Q: The target is the high potential iron-sulfur proteins family profile domain-containing protein from Oceanospirillales.

Target sequence: MQSRRDFLKKTAIGASLIPLATVSLADDKVVSVDEPMAKNFGYILNAADAKGEEKYQAGQKCENCVLYVEGNKGCNLFQGRQVNPEGWCRAWALKPGTTL

Starting nanobody, numbered sequentially: QVQLVESGGGLVQAGGSLRLSCAASGSSFKTILVGWYRQAPGKQRDFLAVIVRTGLTSYADSVKGRFTISRDNAKNTAYLQMNSLKVEDTAVYYCAALIYSRTLRQYWGQGTQVTVSS

Modelled complex:
């Protein structure tokens, strides 16, 4: 059966408390600055805090990066998991066909 | 069209080394990022290493220190050097790449078997 977790907890209103309280989809879907890959690439939530980084130039942010996925705030470096659109990391490269 | 071609898999004794290659072929493209993954029977595909076009890398803890990813942008090829191989490294190894030509697209290789014998 289906578990209580039936249908991926996508249901749930009323009596189905499990999808809201138990499944931390935000944790699975959102990149943490503390995880190893994020640390290795220097991922930070606010690009303005990247001033000490050698490769950083003002205007660079996840939202204008070639790796950014429009529509769901995803990043291809992190396999589509969400990043902060105002964030930055050392893998940043300008999305082709755009300007800062 | 871009194709990824993997090579270098095979049988090796524990403690040995193998070098895998992932070559992207086609014209007028840039390889933005290449990753290596592996999948043992009955298990999920596990991330191993990634390298971006600028040369920055990241590794899974299980292979850090033993595996090294590198790339040659002129040849559009990425490499995974695997040293100190263990029986638990036995798996099908896959490369994946994000490649820009007119759009950014994800490609996967078909996989190459690595078998480590004791």
């Amino acid at each position: 059966m289906q578990s209580r977790r039936d249908f991926l907890k996508k249901t749930a209103i009323g009596a189905s408390l499990i999808p809201l309280a138990t499944v931390s989809l935000a944790d699975d879907k959102v990149v943490s600055v503390d995880e190893p890959m994020a640390k290795n690439f220097g991922y930070i939530l606010n690009a303005a805090d990247a001033k000490g980084e050698e490769k950083y130039q003002a205007g660079q942010k996840c939202e204008n990066c070639v790796l950014y996925v429009e529509g769901n705030k995803g990043c291809n470096l992190f396999q589509g998991r969400q990043v902060n659109p105002e964030g930055w990391c050392r893998a940043w490269a300008l999305k082709p066909g755009t300007t800062l | 069209q871009v194709q990824l071609v993997e090579s270098g898999g095979g049988l090796v004794q524990a403690g040995g080394s193998l070098r895998l290659s992932c070559a992207a072929s086609g014209s007028s493209f840039k390889t933005i990022l290449v990753g290596w993954y592996r999948q043992a029977p009955g298990k999920q595909r596990d991330f191993l290493a990634v390298i971006v076009r600028t040369g920055l890398t990241s590794y899974a803890d299980s292979v850090k220190g033993r595996f090294t990813i590198s790339r040659d942008n002129a040849k559009n090829t990425a490499y995974l050097q695997m040293n100190s191989l263990k029986v638990e490294d036995t798996a099908v190894y896959y490369c994946a790449a994000l490649i820009y030509s007119r759009t950014l697209r994800q490609y996967w290789g078909q996989g190459t078997q690595v078998t480590v014998s004791s």

A: All structures and binding effects here are model predictions, and experiments might show otherwise.

Q: What does serine in place of the nanobody's Tyr59, in CDR2, do?

A: Computed binding is essentially unchanged, so the starting sequence remains the working design. Tyr59 only grazes target Asn40, suggesting little to lose, though the mutant cannot be placed reliably.

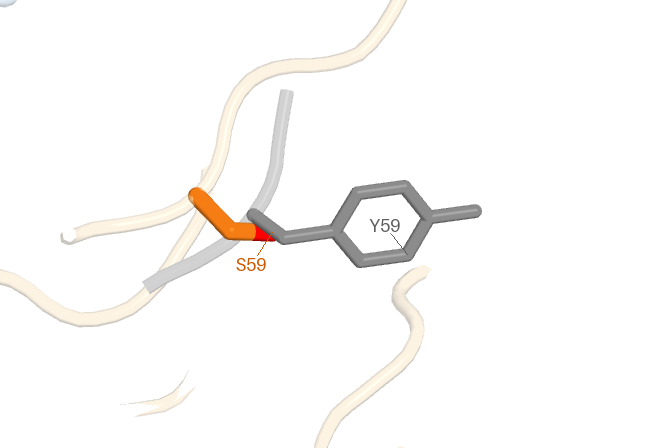
Serine in place of Tyr59, with old side chains gray, new ones orange and target residues blue, though none is near enough to appear here. Each close-up shows one of several predicted models, with close polar atoms joined by dashes; the text goes by what most predictions agree on, which may be fewer bonds.

Q: And phenylalanine in place of Leu33 in CDR1, with leucine in place of Ser58 in CDR2?

A: This mutant underperforms in silico, and its position is uncertain. Leu33 brushes target Leu77, while Ser58 hydrogen-bonds to target Asn40 and rests against Phe41. Leucine's side chain cannot make that bond, but either substitution could be responsible.

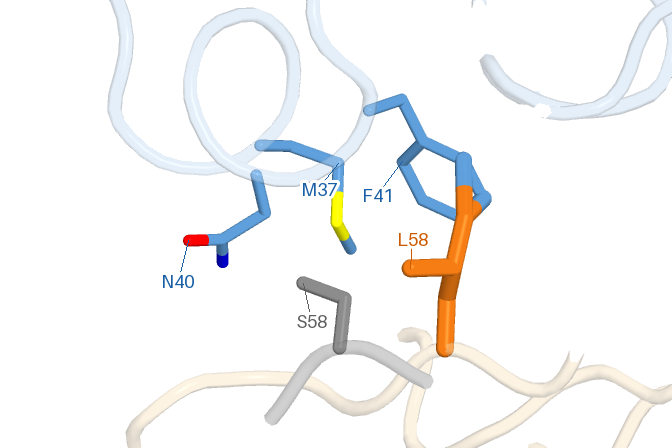
Leucine in place of Ser58, beside target Met37, Asn40 and Phe41.

Q: What about serine in place of Thr57, aspartate in place of Ser58 and, in CDR3, alanine in place of Leu98?

A: The modelled interface improves, making this the working design. The nanobody shifts, and Ser57 makes a backbone hydrogen bond to target Asn40, which threonine only skimmed. Asp58 trades serine's hydrogen bond for packing against the target's helical Met37, Asn40 and Phe41, while Ala98 nearly lets go of target Asn76. No one substitution can take the credit.

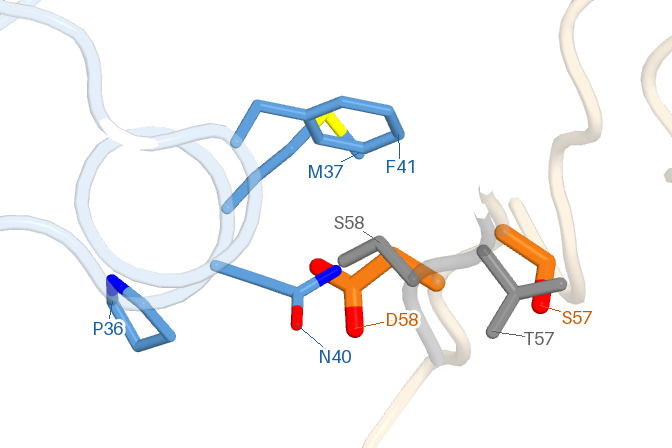
Serine in place of Thr57 and aspartate in place of Ser58, near target Met37, Asn40 and Phe41.

Q: How does phenylalanine in place of Leu104, in CDR3, fare?

A: Computed binding goes up sharply, and the substitution is kept. Leucine lies against target Leu67 and Asn76, whereas the broader ring spans Val69, Asn76, Gln79 and Gly80, probably burying more surface. The nanobody's Tyr37 also gains a hydrogen bond to target Gln79, and its Tyr100 reaches target Val66 and Lys95, although two CDR2 contacts lapse.

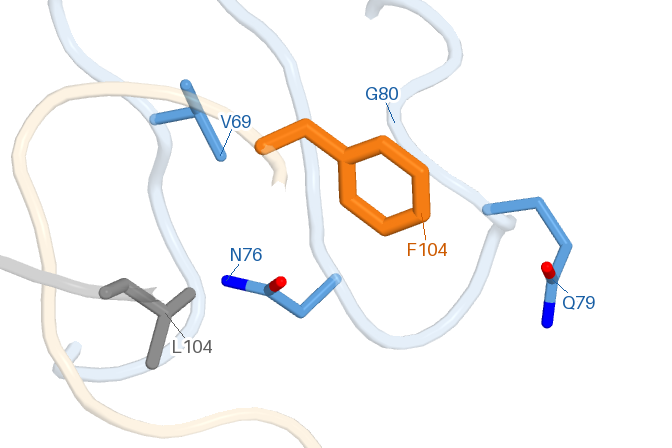
Phenylalanine in place of Leu104, with target Val69, Asn76, Gln79 and Gly80.

Q: Suppose CDR3 has leucine in place of Ala98 and arginine in place of Tyr100?

A: The modelled interface deteriorates badly, with no dependable placement. In the working design, Ala98 meets target Asn76, and Tyr100 covers target Val66, Lys95 and Pro96. Arginine may suit that largely nonpolar, lysine-flanked surface poorly, but its effect is not isolated.

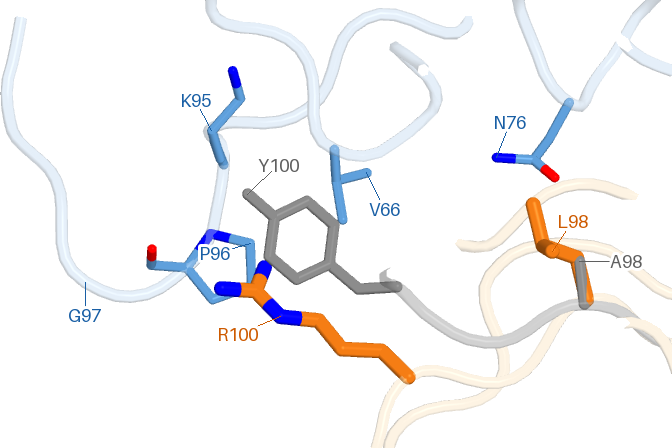
Leucine in place of Ala98 and arginine in place of Tyr100, near target Val66, Asn76, Lys95 and Pro96.

Q: And leucine in place of Ala98 alone?

A: It underperforms heavily in silico, even without the arginine. Leucine still touches target Asn76, but the nanobody moves, and its Phe104 picks up target Val66 and Pro96. Its Tyr37 loses target Gln79, Ile32 loses Leu67, and Tyr100 loses Val66. Leucine here may be too bulky alongside Phe104.

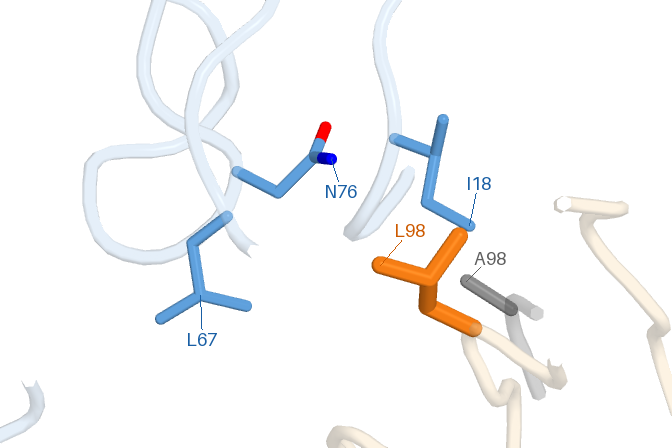
Leucine in place of Ala98, near target Leu67 and Asn76.

Q: What comes of methionine in place of both Leu33 and CDR2's Leu56, with valine in place of Phe104?

A: Computed binding goes down. Both methionines keep the leucines' contacts, and Met33 adds target Leu67. Valine, though, only skims target Val66 and Asn76, and the nanobody's Gln106 loses a hydrogen bond to target Gln79. The small side chain at 104 is a plausible, unproven cause.

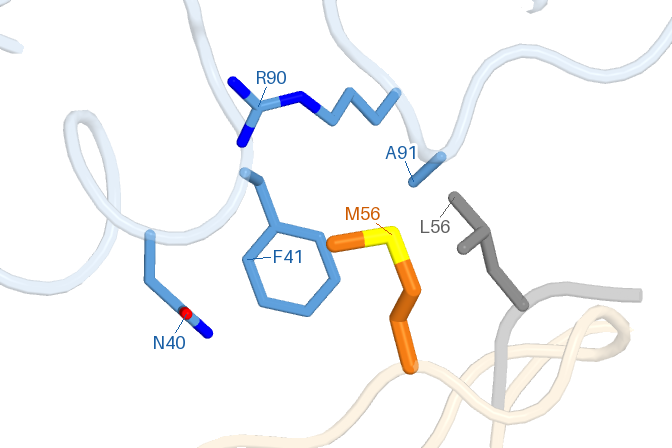
Methionine in place of Leu56, beside target Phe41 and Arg90.

Q: Now take valine in place of CDR1's Ile32, threonine in place of Asp58 and arginine in place of Phe104.

A: The result is a steep fall in computed binding. Thr58 preserves aspartate's contacts, including the hydrogen bond to target Asn40 seen in the working design. The shorter Val32 loses target Asn76, and Arg104 retains only Val69 of the ring's four target partners. Thinner packing at both sites may explain it.

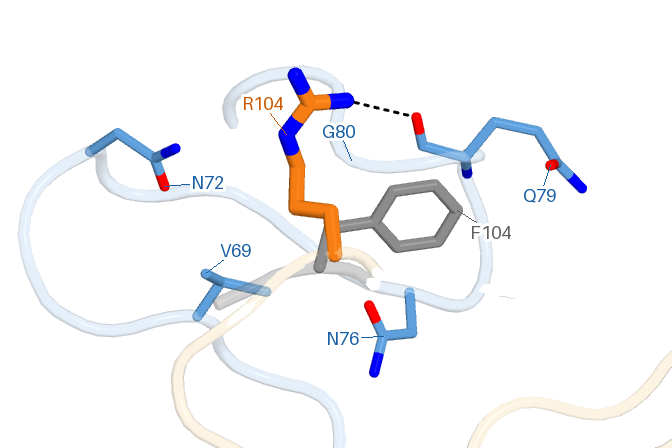
Arginine in place of Phe104, with target Val69, Asn76, Gln79 and Gly80.

Q: What happens with serine in place of Ala98?

A: The modelled interface holds level, so alanine stays. Serine keeps the contact with target Asn76 and adds a hydrogen bond, which may merely repay the cost of taking its hydroxyl out of water.

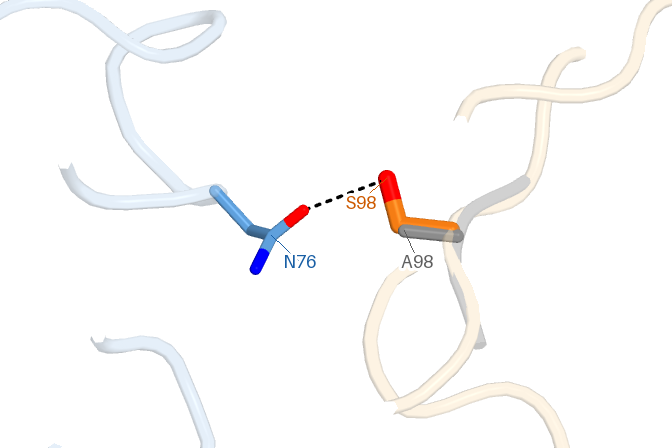
Serine in place of Ala98, beside target Asn76.

Q: And leucine in place of Ala98 together with isoleucine in place of Phe104?

A: This mutant outperforms the working design in silico and replaces it. Leu98 stays against target Asn76, while Ile104 leaves the ring's site for the nonpolar target Val66 and Pro96. As the nanobody shifts, its framework Phe47 gains target Gln79 and Asp58 regains Met37, though Tyr37's hydrogen bond goes. Since Leu98 is costly alongside Phe104, these positions appear coupled, perhaps because the smaller isoleucine leaves room.

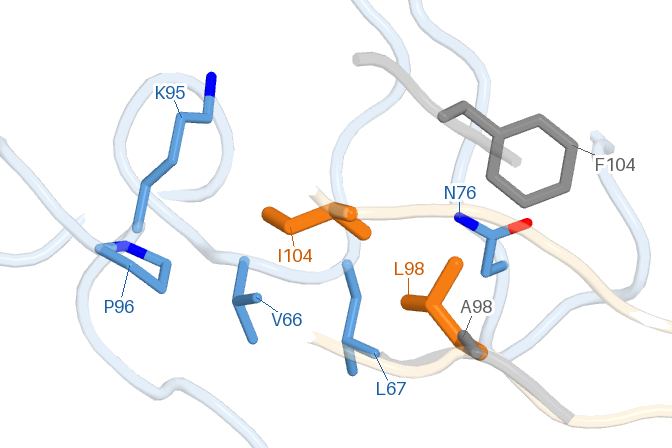
Leucine in place of Ala98 and isoleucine in place of Phe104, with target Val66, Asn76 and Pro96.

Q: How about arginine in place of Ser57, lysine in place of Leu98 and tyrosine in place of Ile104?

A: Computed binding drops a long way. Arg57 retains the backbone bond to target Asn40 and Lys98 adds a hydrogen bond to target Asn76, but Tyr104 loses target Pro96 as the nanobody moves. Burying a charge, or again pairing a long residue at 98 with a ring at 104, may be the problem.

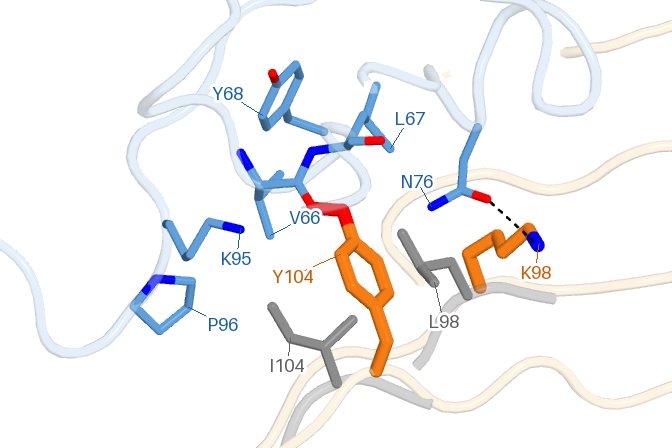
Lysine in place of Leu98 and tyrosine in place of Ile104, near target Val66, Asn76 and Pro96.

Q: Does serine in place of Thr54, in CDR2, matter?

A: It performs about equally in silico and is not kept. The nanobody moves, but neither residue touches the target consistently, so the lost methyl probably matters little.

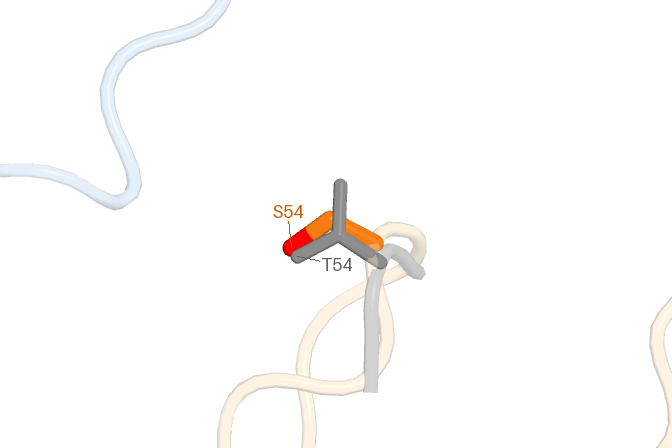
Serine in place of Thr54, with no target residue close enough to show.

Q: What of tryptophan in place of Val50, also in CDR2?

A: The modelled interface deteriorates severely, and no convincing arrangement emerges. Valine sits against target Leu77, where there may be no room for a double ring.

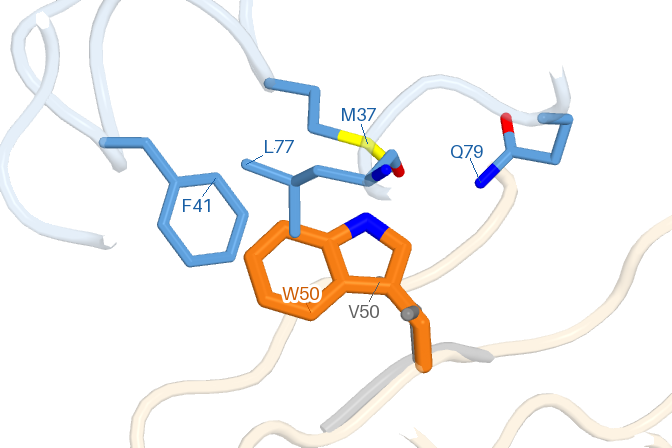
Tryptophan in place of Val50, among target Met37, Phe41, Leu77 and Gln79.

Q: And phenylalanine in place of Tyr59, with tyrosine in place of Leu98?

A: This pair underperforms by a wide margin in silico. Position 59 gives up only a glancing touch on target Met37. Tyr98 still meets target Asn76, but the nanobody shifts and its Asp58 loses the hydrogen bond to target Asn40. Bulk at 98 is the likelier cause, though it is not isolated.

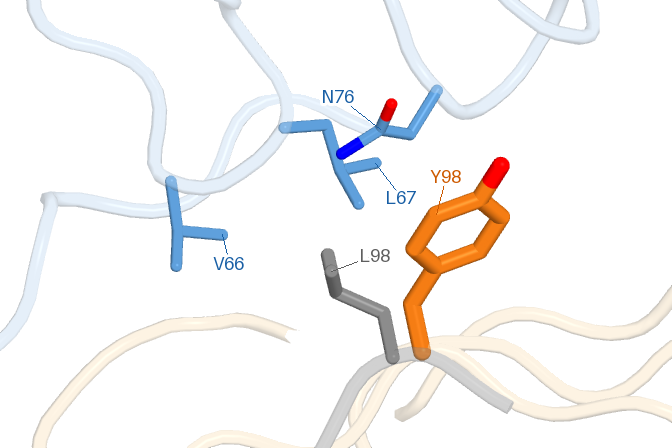
Tyrosine in place of Leu98, near target Val66, Leu67 and Asn76.

Q: What does alanine in place of Ser57 do?

A: Computed binding stays about the same, and serine remains. The hydrogen bond to target Asn40 survives a shift in position, as expected for one made through the backbone.

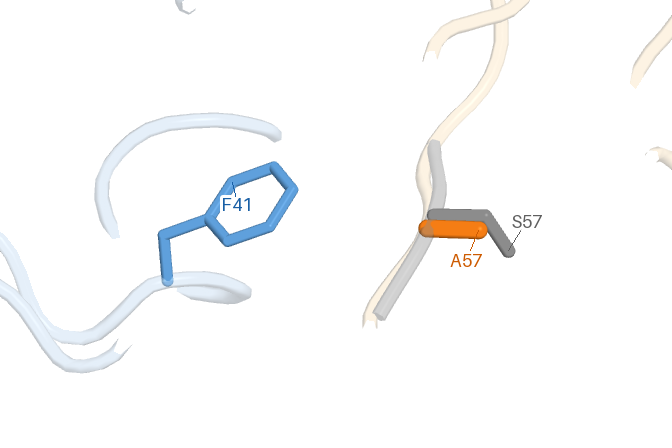
Alanine in place of Ser57, near target Phe41.

Q: Consider lysine in place of Leu33 and tryptophan in place of Tyr100.

A: Computed binding plunges, and the mutant has no trustworthy placement. Leu33 nestles against target Leu67 and Leu77, a greasy setting likely to disfavor a charge. Tryptophan might also fit target Pro96 less well than tyrosine does.

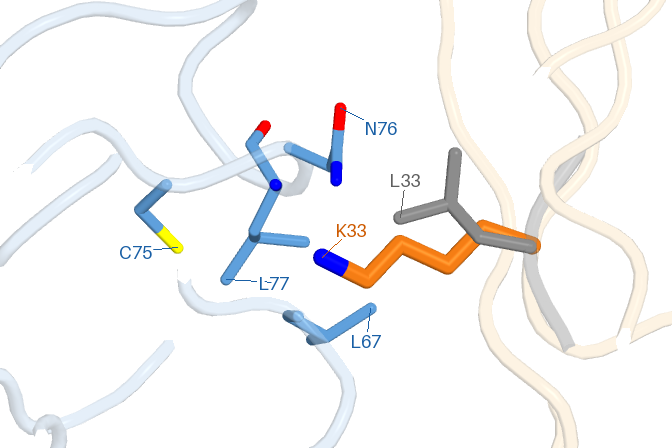
Lysine in place of Leu33, near target Leu67 and Leu77.

Q: What about arginine in place of Val50, glutamate in place of Val52 and leucine in place of Tyr59, all in CDR2?

A: The modelled interface deteriorates greatly, leaving the binding position unresolved. The valines cover target Leu77 and Ala91 respectively, so two charges probably suit this nonpolar surface poorly. Tyr59 has little contact to lose.

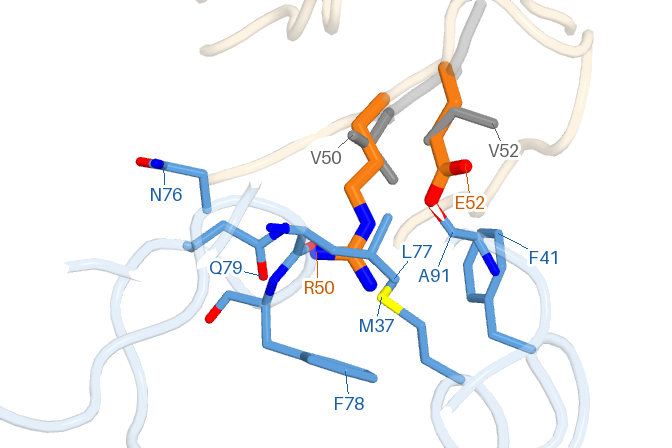
Arginine in place of Val50 and glutamate in place of Val52, near target Phe41, Leu77 and Ala91.

Q: And methionine in place of Val50, with tyrosine in place of CDR3's Gln106?

A: The mutant underperforms markedly in silico. Met50 adds target Met37 and Phe41 to valine's Leu77, and Tyr106 presses on target Asn76, which glutamine only grazes. These added contacts do not explain the loss, although the nanobody does shift.

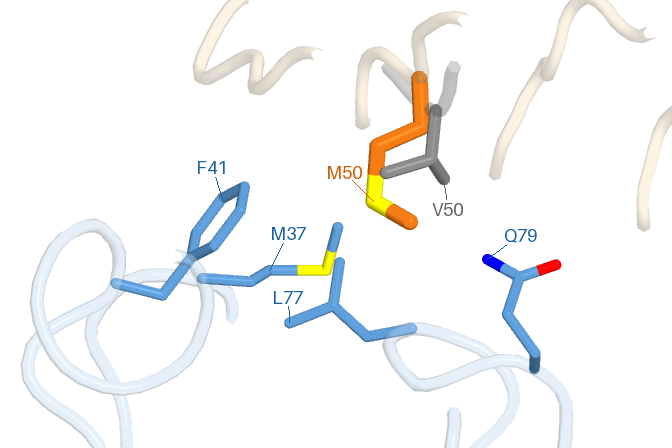
Methionine in place of Val50, among target Met37, Phe41 and Leu77.

Q: Which design comes out best overall?

A: The one carrying serine in place of Thr57, aspartate in place of Ser58 and isoleucine in place of Leu104, with the original Leu98 restored. It far outperforms the start in silico, and its interface is confidently modelled.

Final sequence: QVQLVESGGGLVQAGGSLRLSCAASGSSFKTILVGWYRQAPGKQRDFLAVIVRTGLSDYADSVKGRFTISRDNAKNTAYLQMNSLKVEDTAVYYCAALIYSRTIRQYWGQGTQVTVSS

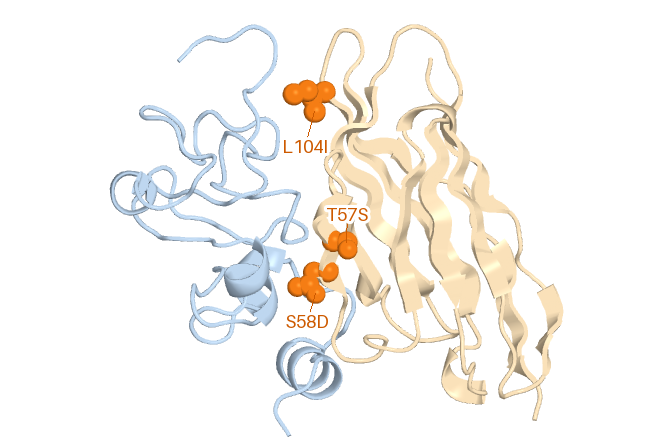
The final complex, with the target pale blue, the nanobody pale orange and side chains that differ from the start as orange spheres.

Q: What does this target want from a binder?

A: The predictions favor compact nonpolar side chains over its loops: the nanobody's Ile32 on target Val66, Leu33 on Leu67 and Leu77, Val50 on Leu77, and Val52 on Ala91. On the helical side, binder Leu56 covers target Phe41 and nearby Arg90, while the backbone at 57 and a small polar residue at 58 hydrogen-bond to target Asn40. Framework Tyr37 and Phe47 lay their rings against target Gln79.

In CDR3, they favor Tyr100 on target Pro96 and a matched pair at 98 and 104. Alanine or serine at 98 suits Phe104, but the best pairing is Leu98 on target Asn76 with Ile104 on target Val66 and Pro96. They argue against Leu98 combined with Phe104, against bulk at 50 and, less certainly, against charges at 33, 50, 52, 98 or 104.